The binder covers a patch of loops on a BspA family leucine-rich repeat surface protein from Olsenella sp. AM30-3LB. On this surface, tyrosines and a tryptophan lie among arginines, acidic residues and small polar side chains. Everything said here about binding, structures and outcomes alike, comes from computed predictions rather than measurements.

The target, possibly one domain of the full protein: HFDTSQVTDMRWMFRGCESLTSLDVSSFDTSEVTDMDYMFYDCRSLTLLDVSHFDTSKVTSMRNMFYDCSSLNKITFGDKFVIN

The starting binder, an antibody Fv: VH: EVQLQESGPSLVKPSQTLSLTCSVTGDVPKGDKWSWIRKFPGNKLEYMGYISHNGDTYYHPSLKSRISITRDTSKNQHYLQLSSVTTEDTATYYCANRPLSYWGEGTLVTVSA VL: DIVLTQSPATLSVTPGDSVSLSCRASQSDDIVLHWYQQKSHESPRLLIKYAEELMSGIPSRFSGSGSGTDFTLSINSVETEDFGMYFCQQYDQDPLTFGGGTKLEIK

Predicted starting complex, target first:
Amino acid sequence: HFDTSQVTDMRWMFRGCESLTSLDVSSFDTSEVTDMDYMFYDCRSLTLLDVSHFDTSKVTSMRNMFYDCSSLNKITFGDKFVIN
Amino acid sequence: EVQLQESGPSLVKPSQTLSLTCSVTGDVPKGDKWSWIRKFPGNKLEYMGYISHNGDTYYHPSLKSRISITRDTSKNQHYLQLSSVTTEDTATYYCANRPLSYWGEGTLVTVSA
Amino acid sequence: DIVLTQSPATLSVTPGDSVSLSCRASQSDDIVLHWYQQKSHESPRLLIKYAEELMSGIPSRFSGSGSGTDFTLSINSVETEDFGMYFCQQYDQDPLTFGGGTKLEIK
């Protein structure tokens, strides 16, 4: 297990994961992340996404974070998920 | 592999409706959207719109009053209808997936009296 | 709408020359940009996605670079089969838009 607690940039992380139907990000520590642009861009087969543990308090940009996620039925957000 | 093929009349009179069919063969990711694009004389490409796997549509704002994209999932076909055409609608029409990685061969449609 | 401006409009070269084609976006933020080749009587063919990712089956003499608003398609040692039109295309927001194209032609 690598510590993600110091990661500041998660842009593009799952860009174009076209065939994924599910994705488990429960282990991610986003508390220091400042950029989530395009993080799930074009994850077109993804049906559910749980980001309830994401802390976006330091995130300054989320442009197109979920663009073309055409199969998403549900996104679960948590109390620390702040959108400007 | 995915193959797309456009079909329909190559000549349409002004004020009529342009109607094209795209036939799709092969396997594609379930979440793909199916697009229509046209190329005018002079090499200008215009993205016209899409229909998604669940039936939702998007249309280019300049075409919204005249365009309809529909589908028949049992035949793996999707359809373009463009009403009230003028000579300015003369173009080569393509169907494609979205993200535009698979394109049909294109079909030239001429709008002329 | 995002406007893509390609330059030059026409590039006349001899096989063996190396060339660069430019695409500039009207938006000030980074955009998602793809490059297409269209030869005479053919459909557009996706060459490069995400500015730099060469598609399977495309020769390694093609490459892409750039970020933000300025993007470049490079062809090292142009071959005769490379002549045709090249379009950039943004996949960042609807409507999807294309550049006006660069025609690569034999000198």

Numbering runs sequentially along each chain, without an antibody numbering scheme. Binder residues are marked heavy-chain or light-chain.

The first trial puts tyrosine in place of light-chain Asp29 and phenylalanine in place of light-chain Tyr50, and predicted binding is about the same. The tyrosine rests against target Arg63, as the aspartate did. The phenylalanine keeps target Arg15 and Tyr41 and adds Trp12, suggesting that the lost hydroxyl matters little. The starting design remains the running best.

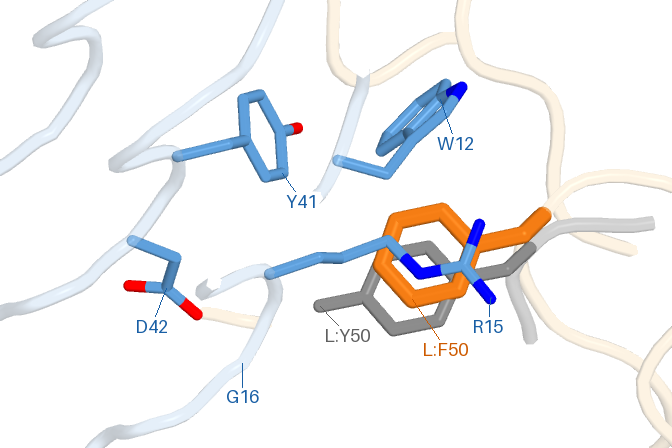
Phenylalanine in place of light-chain Tyr50 near target Trp12, Arg15 and Tyr41, with the old side chain gray, the new orange and the target blue. Throughout, dashed lines are the polar contacts of just the one model drawn; a bond that most other predictions lack is treated as absent in the text.

With glutamate in place of light-chain Ile31, predicted binding is weaker. The isoleucine only grazes target Tyr38 and Arg63, and the variant cannot be placed reliably, so the contacts leave the loss unexplained.

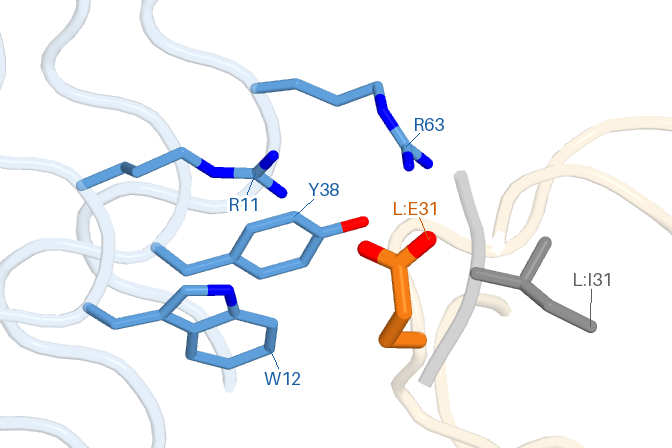
Glutamate in place of light-chain Ile31, overlaid on the earlier pose near target Tyr38 and Arg63.

Aspartate in place of heavy-chain His53 is computed to be roughly neutral. The histidine brushes target Ser70 and Ser71, whereas the aspartate finds no steady partner. A backbone hydrogen bond between heavy-chain Arg98 and target Arg44 also goes, apparently at little cost. The change is not kept.

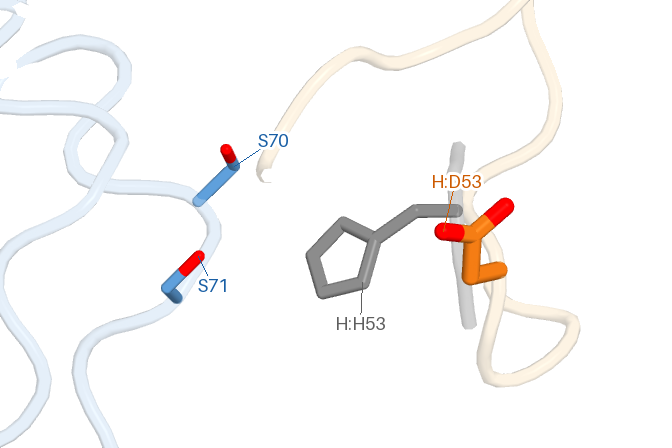
Aspartate in place of heavy-chain His53, beside target Ser70 and Ser71.

Phenylalanine in place of light-chain Val32 comes out far behind in the prediction. The valine nestles against target Trp12, Tyr38 and Tyr41, while the variant has no dependable binding position. A phenyl ring is probably too bulky for the space among these aromatics.

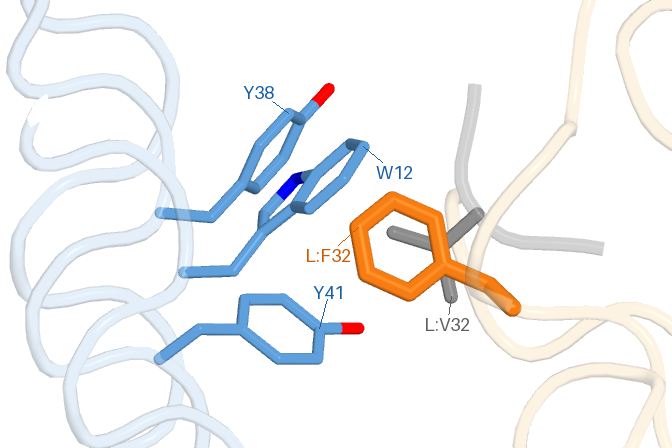
Phenylalanine in place of light-chain Val32, with target Trp12, Tyr38 and Tyr41.

Next come glutamate in place of heavy-chain Asp32 and serine in place of light-chain Leu96, and predicted affinity decreases. The aspartate forms a salt bridge with target Arg44, and the leucine lightly touches target Tyr67. The variant's placement is uncertain, and either the longer acid or the loss of hydrophobic bulk could be responsible.

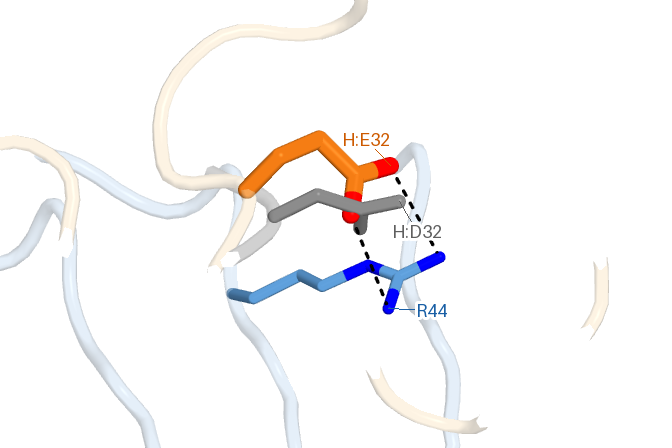
Glutamate in place of heavy-chain Asp32, beside target Arg44.

With arginine in place of light-chain Tyr91 and glutamate in place of light-chain Asp94, predicted binding is stronger. The arginine preserves the tyrosine's backbone hydrogen bond to target Tyr41 and its packing against Tyr67 and Asp68. Where the tyrosine hydrogen-bonded to target Asp68, the arginine forms salt bridges with both Asp42 and Asp68, a plausible gain from matching charge. The glutamate turns a faint contact with target Tyr67 into a hydrogen bond. Although heavy-chain Arg98 loses its backbone bond to target Arg44, both changes enter the running best.

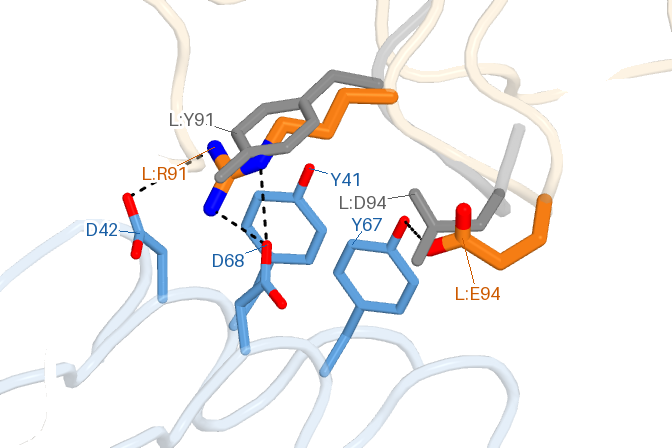
Arginine in place of light-chain Tyr91 and glutamate in place of light-chain Asp94, with target Tyr41, Asp42, Tyr67 and Asp68.

Leucine in place of light-chain Asp29 increases predicted affinity and is carried forward. The aspartate hardly reaches target Arg63, and the leucine hardly reaches target Tyr38, so the benefit may come from how the surrounding loop settles. Light-chain Asp30 gains a hydrogen bond to target Trp12 and packing against Tyr38, and light-chain Ile31 now leans on that tryptophan, though light-chain Val32 loses its packing against target Tyr41.

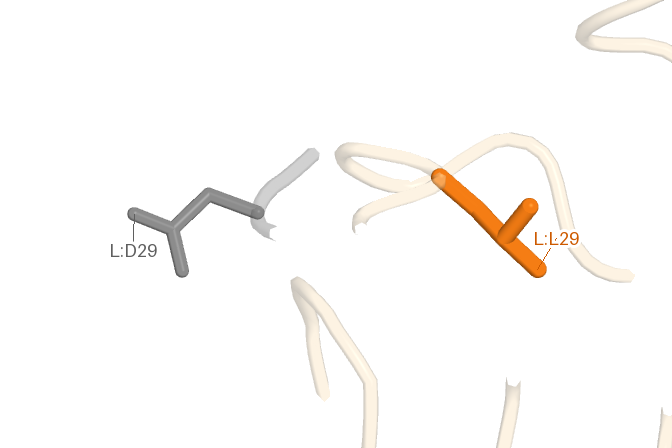
Leucine in place of light-chain Asp29, with the old binder overlaid on the new pose and no target residue near enough to draw.

For tyrosine in place of light-chain Glu94 with alanine in place of light-chain Leu96, the predicted effect is strongly negative. Both old residues meet target Tyr67, the glutamate by a hydrogen bond and the leucine only marginally. No reliable arrangement emerges for the variant, and the two effects cannot be separated.

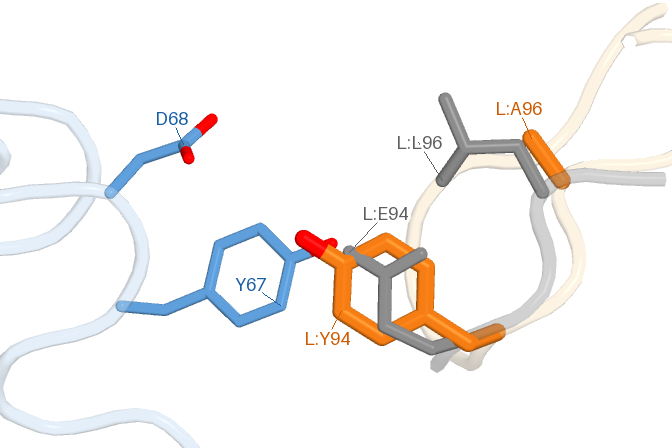
Tyrosine in place of light-chain Glu94 and alanine in place of light-chain Leu96, near target Tyr67 and Asp68.

Restoring aspartate in place of light-chain Glu94 leaves predicted affinity essentially level, so the running best keeps glutamate. Either acid hydrogen-bonds to target Tyr67, and heavy-chain Lys30 picks up a backbone hydrogen bond to target Ser45. This suggests that light-chain Arg91 supplied the earlier paired gain.

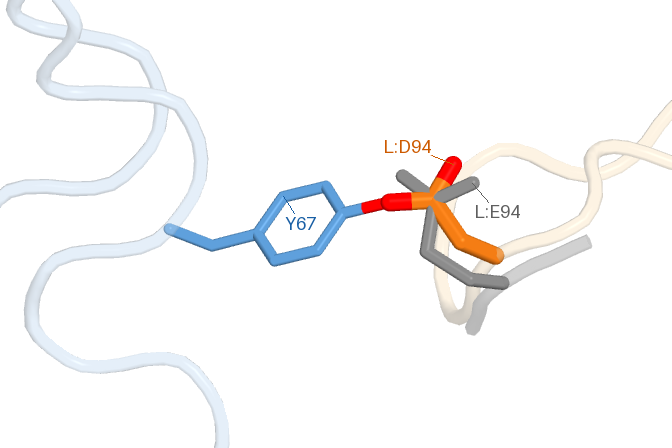
Aspartate in place of light-chain Glu94, beside target Tyr67.

Combining valine in place of heavy-chain Arg98 with asparagine in place of light-chain Asp92 is computed to be unfavorable. The valine gives up a hydrogen bond to target Tyr67 and a salt bridge with Asp68. The asparagine retains hydrogen bonds to target Tyr38 and Asn64 but, being neutral, loses the salt bridge with Arg63. Either missing charge could matter, and new hydrogen bonds elsewhere do not appear to compensate.

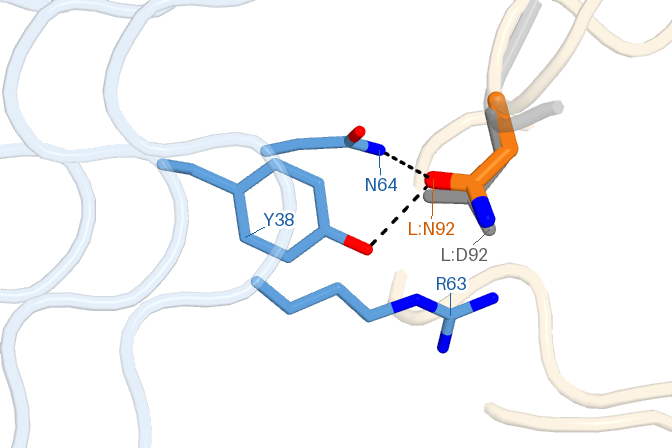
Asparagine in place of light-chain Asp92, with target Tyr38, Arg63 and Asn64.

A trial with arginine in place of heavy-chain Lys33 and aspartate in place of light-chain Glu94 comes out ahead in the prediction, and both changes are kept. Like the lysine, the arginine pairs with target Asp68 and lies against Ser70, while the shorter acid still bonds to target Tyr67. Since that aspartate alone made little difference, the arginine is the likely contributor. Its broad guanidinium group may engage the carboxylate better, though the contacts themselves do not show why.

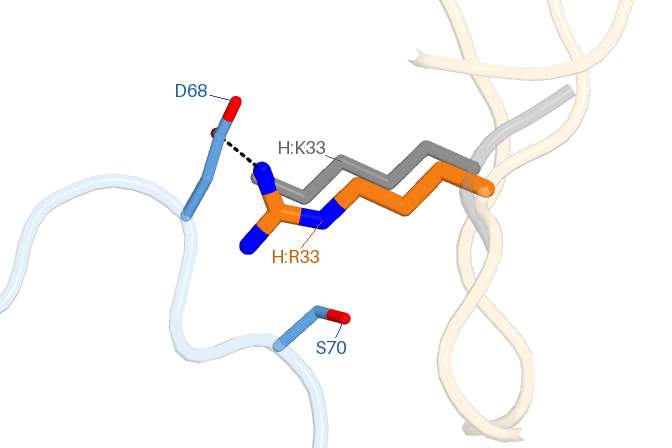
Arginine in place of heavy-chain Lys33, with target Asp68 and Ser70.

Predicted binding is much weaker with lysine in place of light-chain Asp30. The aspartate forms a salt bridge with target Arg11, hydrogen-bonds to Trp12 and sits against Tyr38. The variant cannot be positioned with confidence, plausibly because reversing the charge turns attraction to the arginine into repulsion.

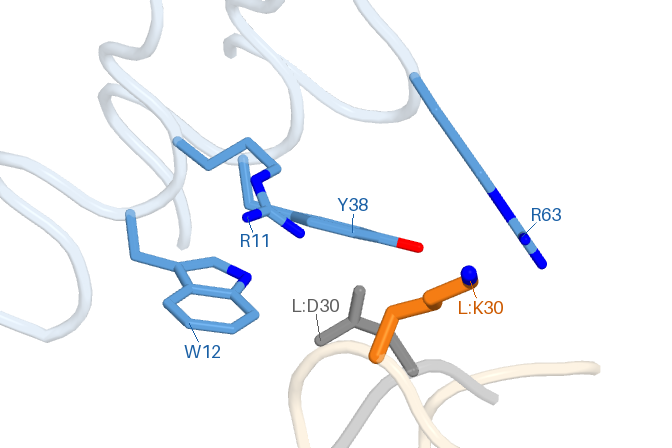
Lysine in place of light-chain Asp30, near target Arg11, Trp12 and Tyr38.

Glutamate in place of both light-chain Asp30 and light-chain Asp92 has a negative predicted effect. The salt bridges with target Arg11 and Arg63 survive, as do the hydrogen bonds, and both longer acids add packing. However, light-chain Val32 no longer rests on target Tyr38. The extra length may disturb a close fit, but which change does so is unresolved.

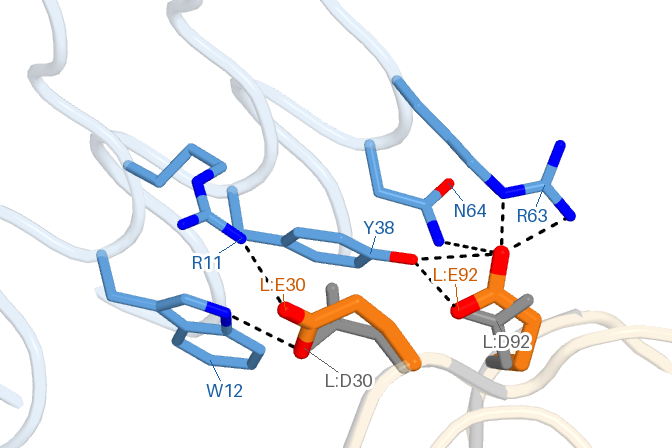
Glutamate in place of light-chain Asp30 and Asp92, with target Arg11, Trp12, Tyr38, Arg63 and Asn64.

With glutamate in place of heavy-chain Gly31 and methionine in place of light-chain Tyr50, predicted binding scarcely moves, and the running best stands. The glycine's backbone hydrogen bond to target Ser70 disappears, and the methionine keeps target Trp12 but not Arg15 or Tyr41. Heavy-chain Asp32 and Pro99 also let go of target Arg44. Added packing by light-chain Asp30 and Val32 may offset these losses.

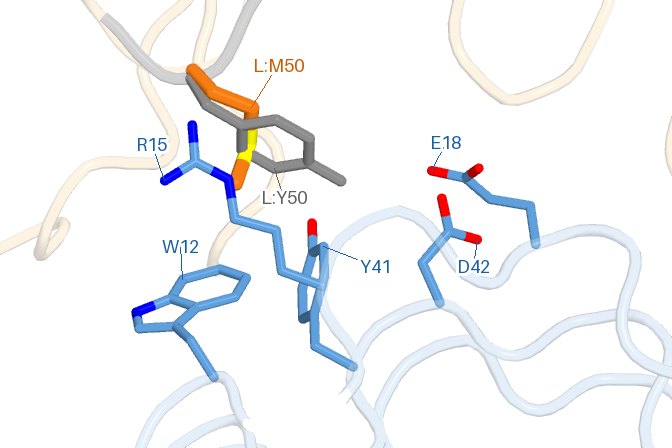
Methionine in place of light-chain Tyr50, near target Trp12, Arg15 and Tyr41.

Predicted affinity decreases with isoleucine in place of light-chain Gln93. The glutamine only skims target Tyr67, whereas the isoleucine presses against target Arg63. The contacts offer no clear cause, a reminder that extra packing need not help.

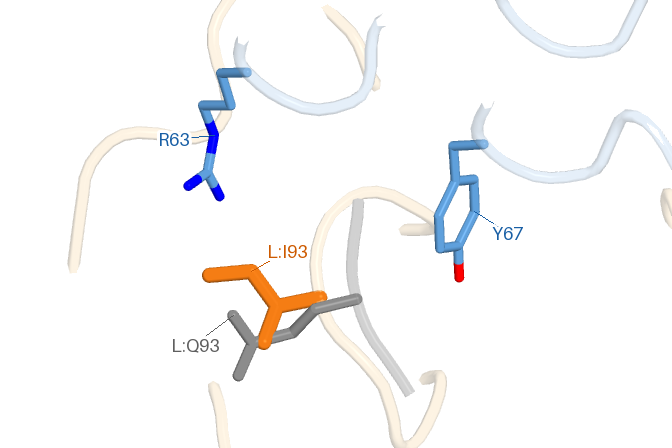
Isoleucine in place of light-chain Gln93, with target Arg63 and Tyr67.

Methionine in place of heavy-chain Pro29, together with lysine in place of heavy-chain Arg33, comes out behind in the prediction. The proline scarcely meets target Arg44, while the methionine reaches target Glu18, Ser19 and Arg44. The lysine keeps the contacts with target Asp68 and Ser70. The result fits a preference for arginine, but losing proline's rigidity could also contribute.

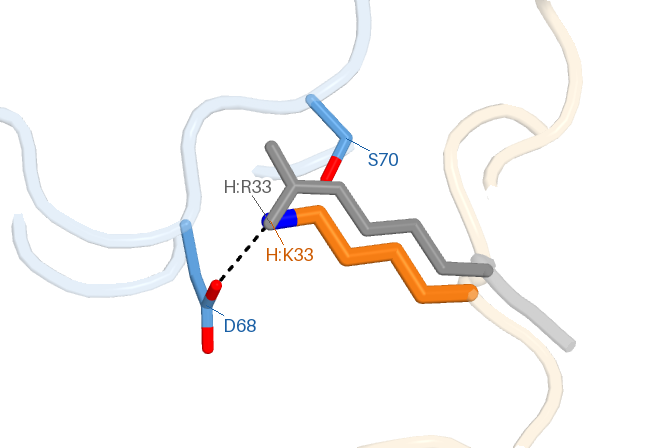
Lysine in place of heavy-chain Arg33, with target Asp68 and Ser70.

Glutamate in place of light-chain Arg91 with leucine in place of light-chain Asp94 is computed to be highly unfavorable. The backbone hydrogen bond to target Tyr41 remains, but the salt bridges with target Asp42 and Asp68 vanish, and the new acid sits close to the latter. Repulsion is a likely cause, although the leucine also forfeits the hydrogen bond to target Tyr67.

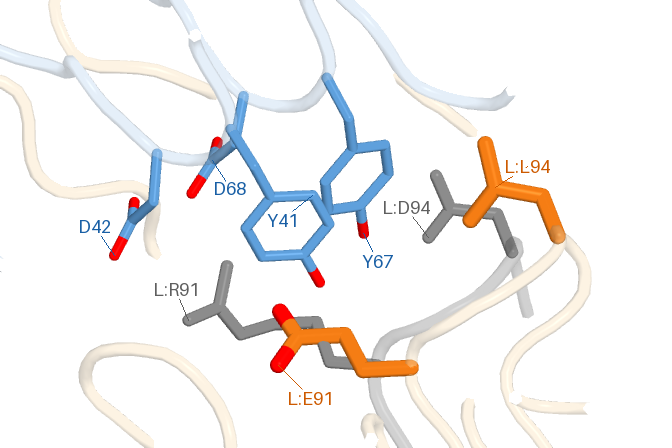
Glutamate in place of light-chain Arg91 and leucine in place of light-chain Asp94, with target Tyr41, Asp42, Tyr67 and Asp68.

The best design overall has leucine in place of light-chain Asp29, arginine in place of light-chain Tyr91 and arginine in place of heavy-chain Lys33, with light-chain Asp94 back as it began. Its predicted binding is far stronger than the starting design's, and its interface is modelled with confidence.

Its sequence: VH: EVQLQESGPSLVKPSQTLSLTCSVTGDVPKGDRWSWIRKFPGNKLEYMGYISHNGDTYYHPSLKSRISITRDTSKNQHYLQLSSVTTEDTATYYCANRPLSYWGEGTLVTVSA VL: DIVLTQSPATLSVTPGDSVSLSCRASQSLDIVLHWYQQKSHESPRLLIKYAEELMSGIPSRFSGSGSGTDFTLSINSVETEDFGMYFCQQRDQDPLTFGGGTKLEIK

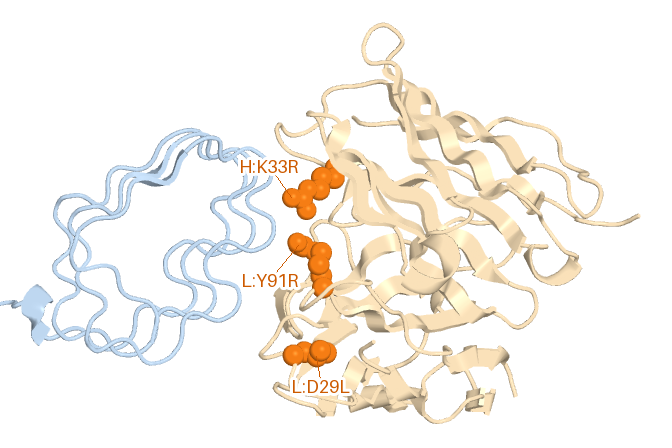
The whole final complex, with the target pale blue, the binder pale orange and side chains that differ from the start as orange spheres.

Against this target, the predictions favor charges matched to each part of the surface. Target Asp42 and Asp68 suit arginine at light-chain position 91, with arginines at heavy-chain positions 33 and 98 also engaging the latter acid. Target Arg11 and Arg63 suit short acids, light-chain Asp30 and Asp92, which hydrogen-bond to neighboring residues as well. Around target Trp12 and Tyr38, the preference is for aliphatic light-chain Ile31 and Val32, with light-chain Leu29 probably helping indirectly. Either acid at light-chain position 94 serves target Tyr67, and light-chain position 50 and heavy-chain positions 31 and 53 tolerate the replacements tried.

The predictions argue most strongly against a positive charge at light-chain position 30 and a bulky ring at light-chain position 32, and also disfavor glutamate at light-chain position 31 and isoleucine at 93. On the less direct evidence of paired changes, they discourage an acid at light-chain position 91, lengthening or neutralizing the salt-bridging aspartates, removing heavy-chain Arg98 and shrinking light-chain Leu96.